# A nanobody against a Bacillota DUF1292 protein

The target is a DUF1292 domain-containing protein from a Bacillota bacterium, possibly just one domain of it. The site combines a helical face, running from W74 to K86, with a neighboring strand, V50 to S53, and nearby loops. Every structure and outcome described here was computed, and none was measured.

Target sequence: MGENKTIKIFDENGVEKEVEVIAYFTLAMNNKDYLIYTENKTDANGNVEVYTSEVAHRDDNTTELLGVDDDNVWAEIKKVMIEIAKDGE

Starting nanobody, the first lead: QVQLVESGGGLAKPGGSLRLSCVATGTLSDSNDWGWYRQAPGKDRELVAEIDSDGIAKYADSVKGRFTISRDDAKNAVYLQMSDLKSEDTAVYYCNIIDVSQTGGLLRADKYWGQGTRVTVSS

Here is the predicted structure of the unmutated complex.
Amino acid sequence: MGENKTIKIFDENGVEKEVEVIAYFTLAMNNKDYLIYTENKTDANGNVEVYTSEVAHRDDNTTELLGVDDDNVWAEIKKVMIEIAKDGE
Amino acid sequence: QVQLVESGGGLAKPGGSLRLSCVATGTLSDSNDWGWYRQAPGKDRELVAEIDSDGIAKYADSVKGRFTISRDDAKNAVYLQMSDLKSEDTAVYYCNIIDVSQTGGLLRADKYWGQGTRVTVSS
Repeated sequence: MGENKTIKIFDENGVEKEVEVIAYFTLAMNNKDYLIYTENKTDANGNVEVYTSEVAHRDDNTTELLGVDDDNVWAEIKKVMIEIAKDGE
Repeated sequence: QVQLVESGGGLAKPGGSLRLSCVATGTLSDSNDWGWYRQAPGKDRELVAEIDSDGIAKYADSVKGRFTISRDDAKNAVYLQMSDLKSEDTAVYYCNIIDVSQTGGLLRADKYWGQGTRVTVSS
């Protein structure tokens, strides 16, 4: 992962956002790509909000971010997040 | 709020054994790694062993075959069985948790550290 890397994504209303990439990876279990990212906002407790999306590559060379709703996929994503958090000390 | 309490440190002779325990108070998610780290005088803290939620352990090369990490989720505890102790194992040993929880599409990672337990190995 490159330091301070940002990308532009589109929200559900088509509005462009610039986000910081925390991780981009492929899961072996389903051979799909995932993005962990942040808008660098904090919640009420001061924790940085971190989002995860599946990355869909479309025929017109555009990229769409999809929700993750499979618990087995979330379990693997959380393992990736644990490894990232170990390096953040 | 999670707090970690280590115990089981002390004085051992070379070739001896000690068992470290670490108990967490509070609530953990189902996705976490427990770890043991150590810091010898004048040296950087180093990973000794870690164990994930599936029970898969990893060890530093210096302790492979001598130390065993295990976890007991019912007791909210992790253990480090240390065998064939050597003088270079002398250090303060720290328990650590990295706990990842999920709410919808949001992730949260929390790190917790114990205050340490001293292990001294000397003839």

Residues are numbered sequentially along each chain, without an antibody numbering scheme. All swaps are in the binder.

## The helical face and neighboring strand

The first design was S31Q/D54L. In CDR1, S31 rested against target K78, while D54 in CDR2 formed a salt bridge with target K79. The modelled interaction got weaker. Q31 still touched K78, but L54 had no lasting contact, so losing the charge pair was a plausible cause.

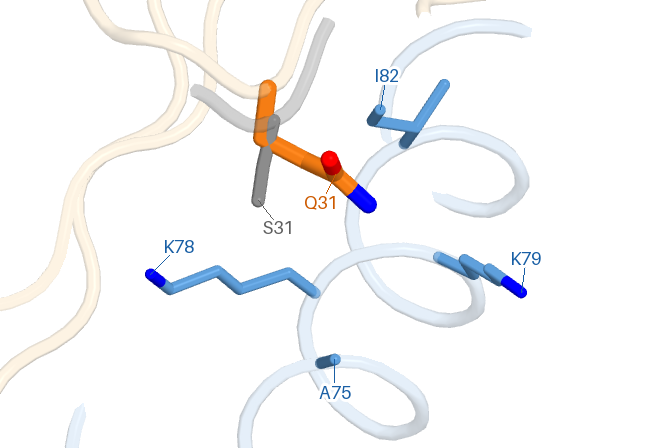
S31Q near target K78 and K79, with the old side chain gray, the new one orange and target residues blue. Throughout, dashed lines are the polar contacts of just the one model drawn; the description keeps to bonds found in a majority of the models.

I98V/V100M altered CDR3, where I98 lay against target I82, A85 and K86, and V100 against K78, M81 and I82. This was a poorer predicted binder. M100 kept the same partners, but the shorter V98 no longer reached A85, perhaps leaving the helix less well covered.

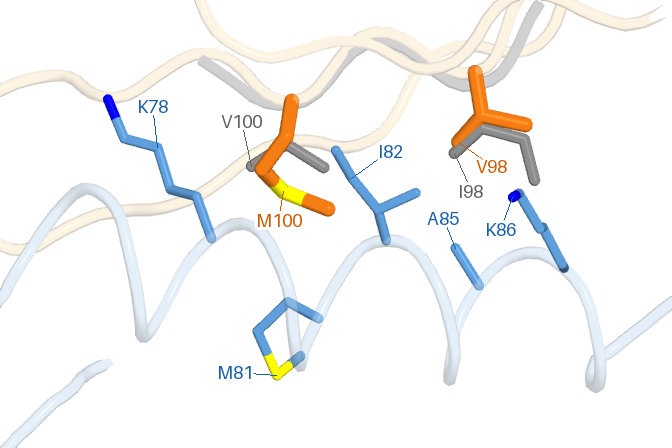
I98V and V100M beside target K78, M81, I82, A85 and K86.

L106F/L107Y replaced two leucines with aromatics. L106 touched target E49 and Y51; L107 nestled among V50, W74 and M81 and made a backbone hydrogen bond with V50. The design was far inferior by the score. No reliable binding pose emerged, so crowding by the rings was only a conjecture.

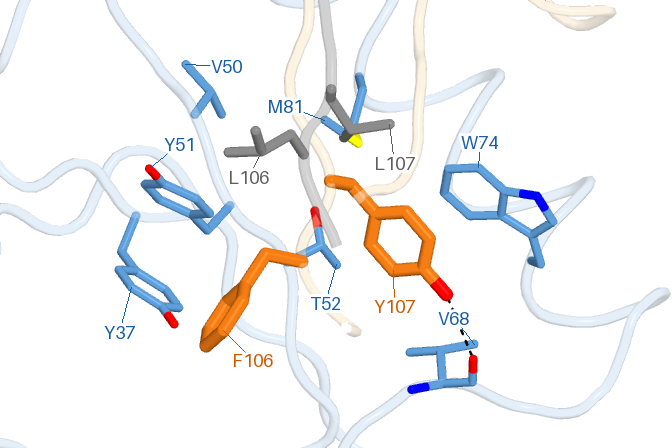
L106F and L107Y near target V50, Y51, W74 and M81.

In G105I/K111L, the original glycine shared a backbone hydrogen bond with target T52, and the lysine bonded to the A85 backbone and paired with E89. The swaps were computed to be unfavorable. I105 touched Y51 but lacked the T52 bond, L111 only grazed E89, and binder D30 lost its salt bridge to K78. The new nonpolar contact apparently could not repay these polar losses.

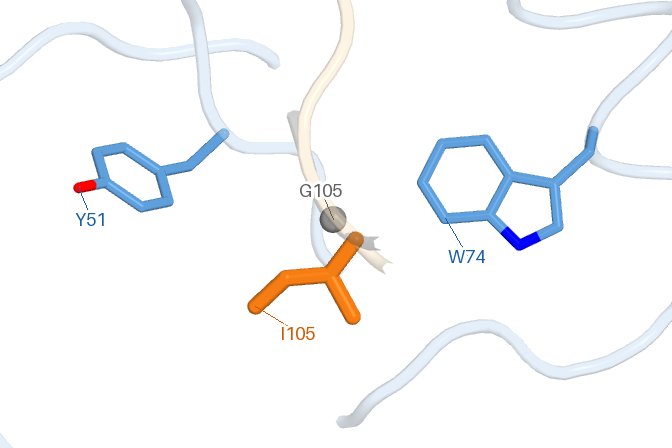
G105I beside target Y51 and W74.

I98L/G105R changed both the isoleucine on the target helix and the glycine bonded to target T52. The modelled interaction became much weaker. Yet L98 retained I82, A85 and K86, and R105 kept the backbone bond while adding a hydrogen bond to S53. The contacts did not explain the decline.

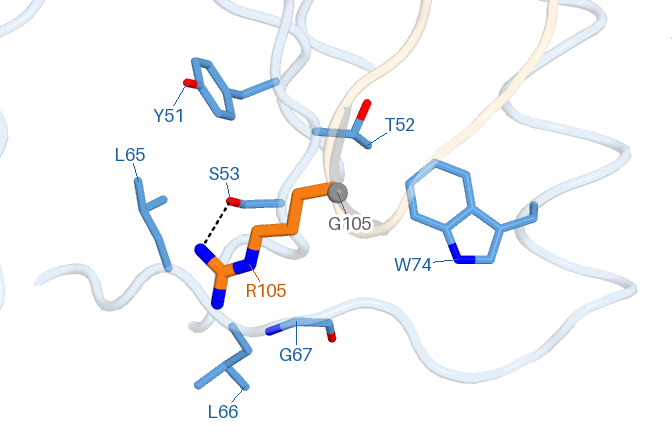
G105R near target Y51, T52, S53 and W74.

L107W/K111R enlarged the leucine among target V50, W74 and M81 and exchanged the lysine at E89 for another cation. It was a far poorer predicted binder, with no dependable pose. Since arginine preserved the charge, the bulky tryptophan was the likelier culprit, though it was not tested alone.

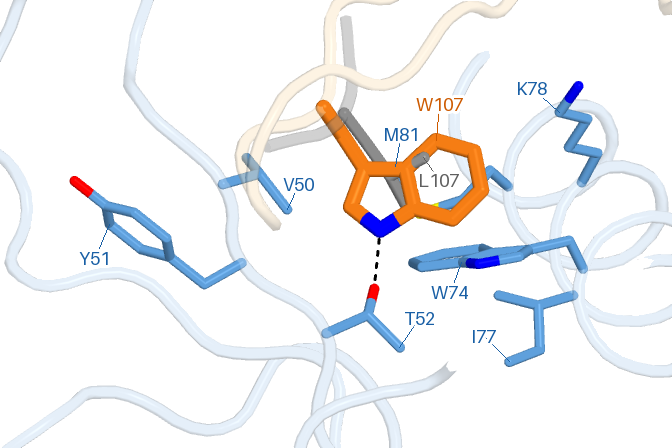
L107W among target V50, W74, I77 and M81.

## Around the helix lysines and W74

In D33E/Q102H, the aspartate touched target I82 and paired with K86, close to the like-charged E83; the glutamine lay against W74 and K78. The design was superior by the score and became the current lead. E33 kept the same contacts, while H102 added a hydrogen bond to K78. Binder L107 also reached I36, although D30 lost its K78 bridge. Histidine may have suited this spot by offering both a ring and a hydrogen-bond acceptor, but the swaps were not separated.

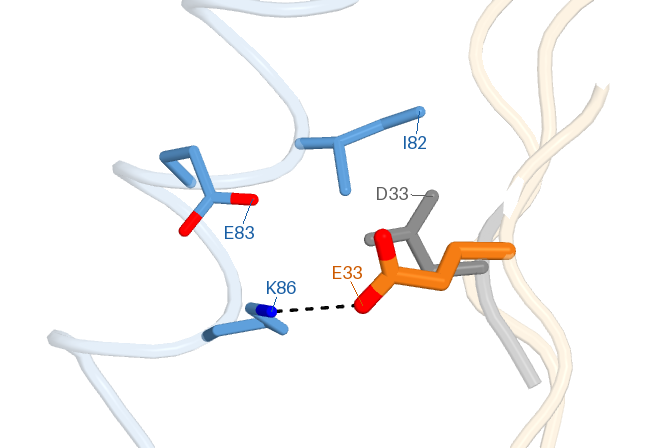
D33E beside target I82, E83 and K86.

G104A/L107F changed a glycine that brushed target W74 and the leucine now contacting I36, V50, W74 and M81. The pair was computed to be strongly unfavorable. A104 made no steady contact. F107 lost I36 but reached T52, I77 and K78, and binder D30 regained its bridge. However, binder G105 lost its T52 bond and A109 left M81, suggesting that added bulk had displaced the loop.

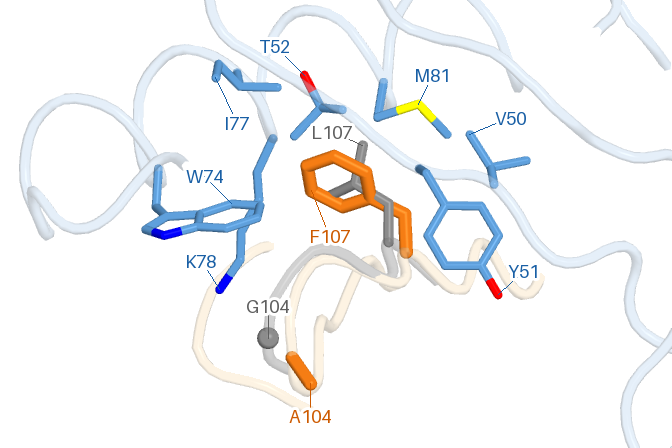
G104A and L107F near target V50, T52, W74, I77 and M81.

S31E/I98K put charges in place of the serine at target K78 and the isoleucine on I82, A85 and K86. The modelled interaction weakened. E31 touched K78 and K79 without a salt bridge. K98 paired with E89, to which binder Y37 also hydrogen-bonded, but it lost A85. A charge near target K86 may have been a poor substitute for nonpolar packing.

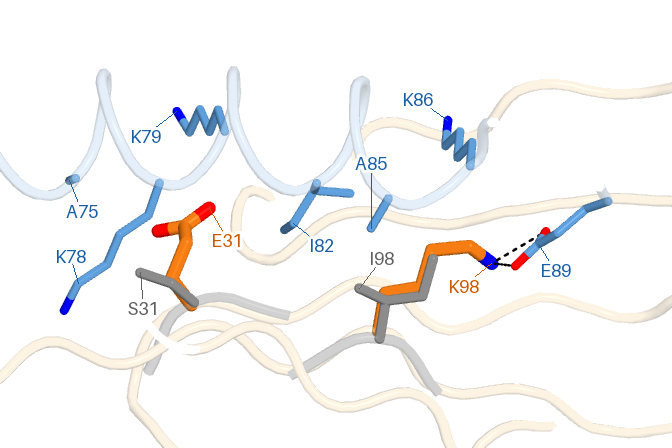
S31E and I98K near target K78, K79, I82, A85, K86 and E89.

## The strand edge and its acidic neighbors

G105L/L106E replaced the glycine bonded to target T52 and the leucine on E49 and Y51. This was a better predicted binder and took over as the current lead. L105 preserved the backbone bond and settled against G67, V68 and W74. E106 kept the old partners, despite sharing E49's charge. Binder L107 traded side-chain contact with V50 for I77, and R108 lost a salt bridge to D43. The added leucine packing probably outweighed the electrostatic costs.

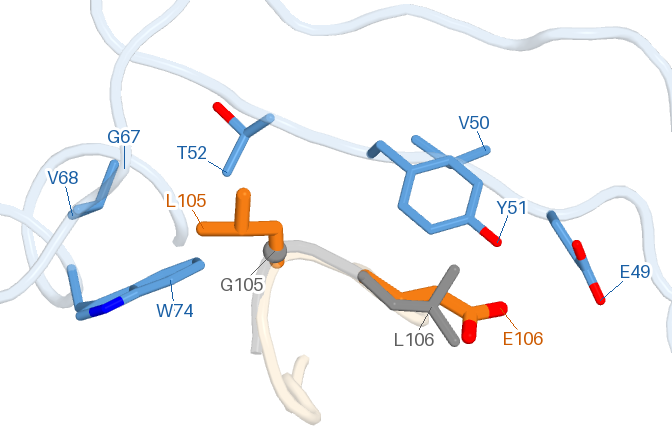
G105L and L106E near target E49, Y51, T52, G67, V68 and W74.

S31V/E106R changed the serine at target K78 and reversed the charge beside target E49. The design was about level by the score, and the current lead stayed. V31 added contact with A75, R106 formed salt bridges with D43 and E49, and binder D30 paired with K78 again. These gains left the flat outcome unexplained.

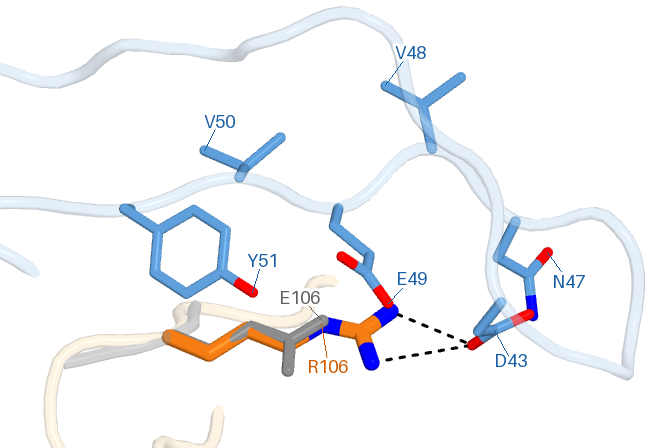
E106R beside target D43, E49 and Y51.

E106R/R108T paired the same reversal beside target E49 with removal of an arginine that only skimmed N47. The modelled interaction got stronger, and this became the current lead. R106 again bridged D43 and E49 and lay against Y51, while T108 made no stable contact. Turning repulsion into attraction was a reasonable explanation, but the previous design showed that the result also depended on the accompanying swap.

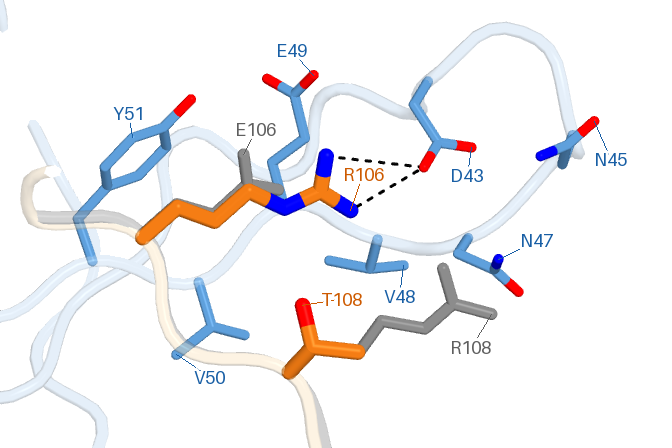
E106R and R108T near target D43, N47, E49 and Y51.

## Contacts across the helix and strand

E50F/H102Y replaced the binder glutamate paired with target K86 and the histidine hydrogen-bonded to K78. It was computed to be highly unfavorable. F50 scarcely reached K86, and Y102 touched W74 and K78 without the hydrogen bond. Binder D30 and S31 gained polar contacts with K78, and E33 gained packing against K86, but these apparently did not compensate.

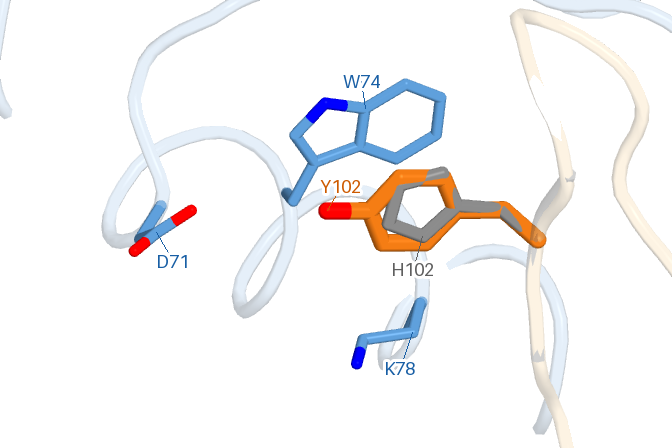
H102Y beside target D71, W74 and K78.

H102F/R106F removed the histidine at target W74 and K78 and the arginine bridging D43 and E49. The result was a much poorer predicted binder. F102 kept only W74, and F106 touched E49 and Y51 without salt bridges. Although binder L107 reached K78, L105 lost T52, G67 and V68. Removing the polar anchors may have shifted the loop tip.

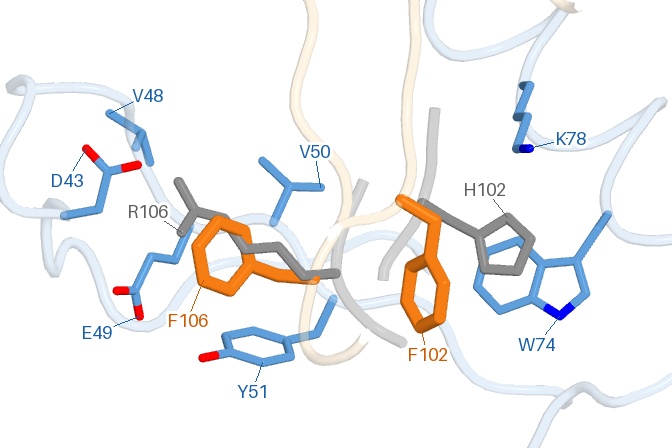
H102F and R106F near target D43, E49, Y51, W74 and K78.

D30Y/N32P altered CDR1 residues that only brushed target K78 and I82, respectively. The design was inferior by the score. Y30 grazed A75, and P32 had no persistent partner. Binder S31 lost K78, I98 lost A85 and H102 lost its hydrogen bond, possibly because proline's restricted backbone reshaped CDR1.

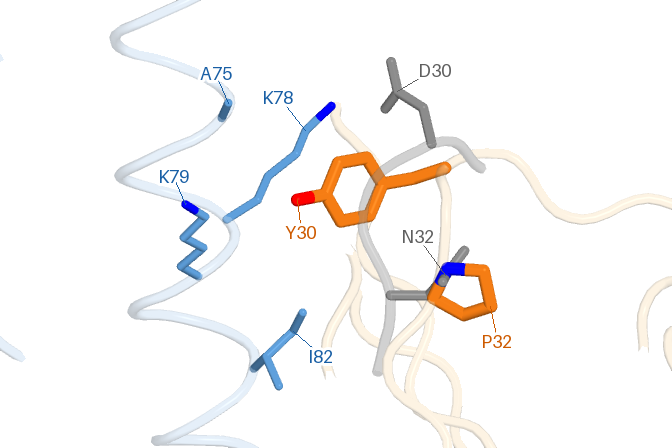
D30Y and N32P near target A75, K78, K79 and I82.

L105G/R106L restored the starting residues, replacing the leucine on target G67, V68 and W74 and the arginine paired with D43 and E49. The modelled interaction grew weaker. G105 kept only the T52 bond, L106 touched E49 and Y51, and binder L107 moved from I77 back to V50. This supported the joint value of the lost packing and salt bridges.

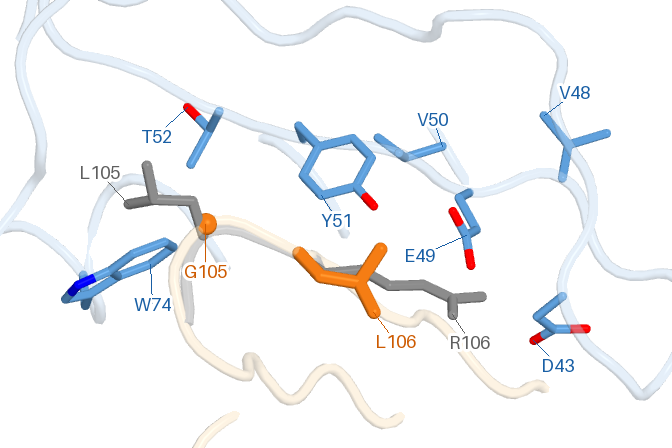
L105G and R106L near target D43, E49, Y51, T52 and W74.

## What the target asks of a binder

The best design carried D33E/Q102H/G105L/L106R/R108T. It was a far better predicted binder than the start, with a confidently modelled interface.

Final sequence: QVQLVESGGGLAKPGGSLRLSCVATGTLSDSNEWGWYRQAPGKDRELVAEIDSDGIAKYADSVKGRFTISRDDAKNAVYLQMSDLKSEDTAVYYCNIIDVSHTGLRLTADKYWGQGTRVTVSS

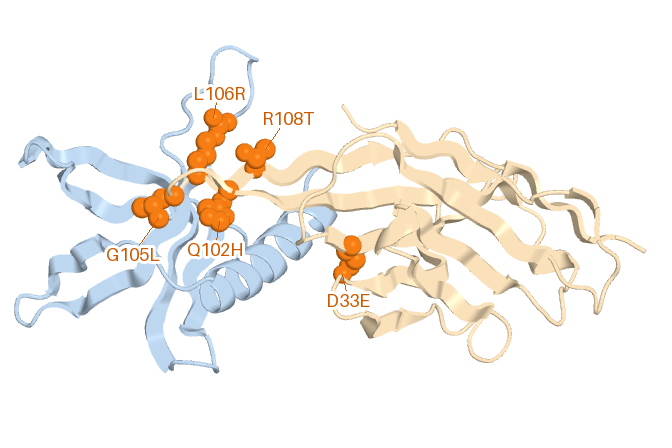
The final complex, with the target pale blue, the binder pale orange and side chains that differ from the start as orange spheres.

The predictions favored a CDR3 that held the target strand through backbone bonds, from binder 105 to T52 and from 107 to V50, while covering the helix with aliphatic side chains. Leucine suited 105, against target G67, V68 and W74, and 107, among I36, W74, I77 and M81. Binder I98, V100 and A109 covered the helix around M81, I82 and A85.

Around this core, the predictions favored complementary polar groups: binder E33 and E50 at target K86, D54 at K79, H102 at K78, R106 at D43 and E49, and K111 at E89. They disfavored designs with aromatics at 107, replacements for I98, proline at 32, or nonpolar residues in place of these polar anchors. Because swaps came in pairs, these preferences were inferences, and extra contacts alone did not reliably improve predicted binding.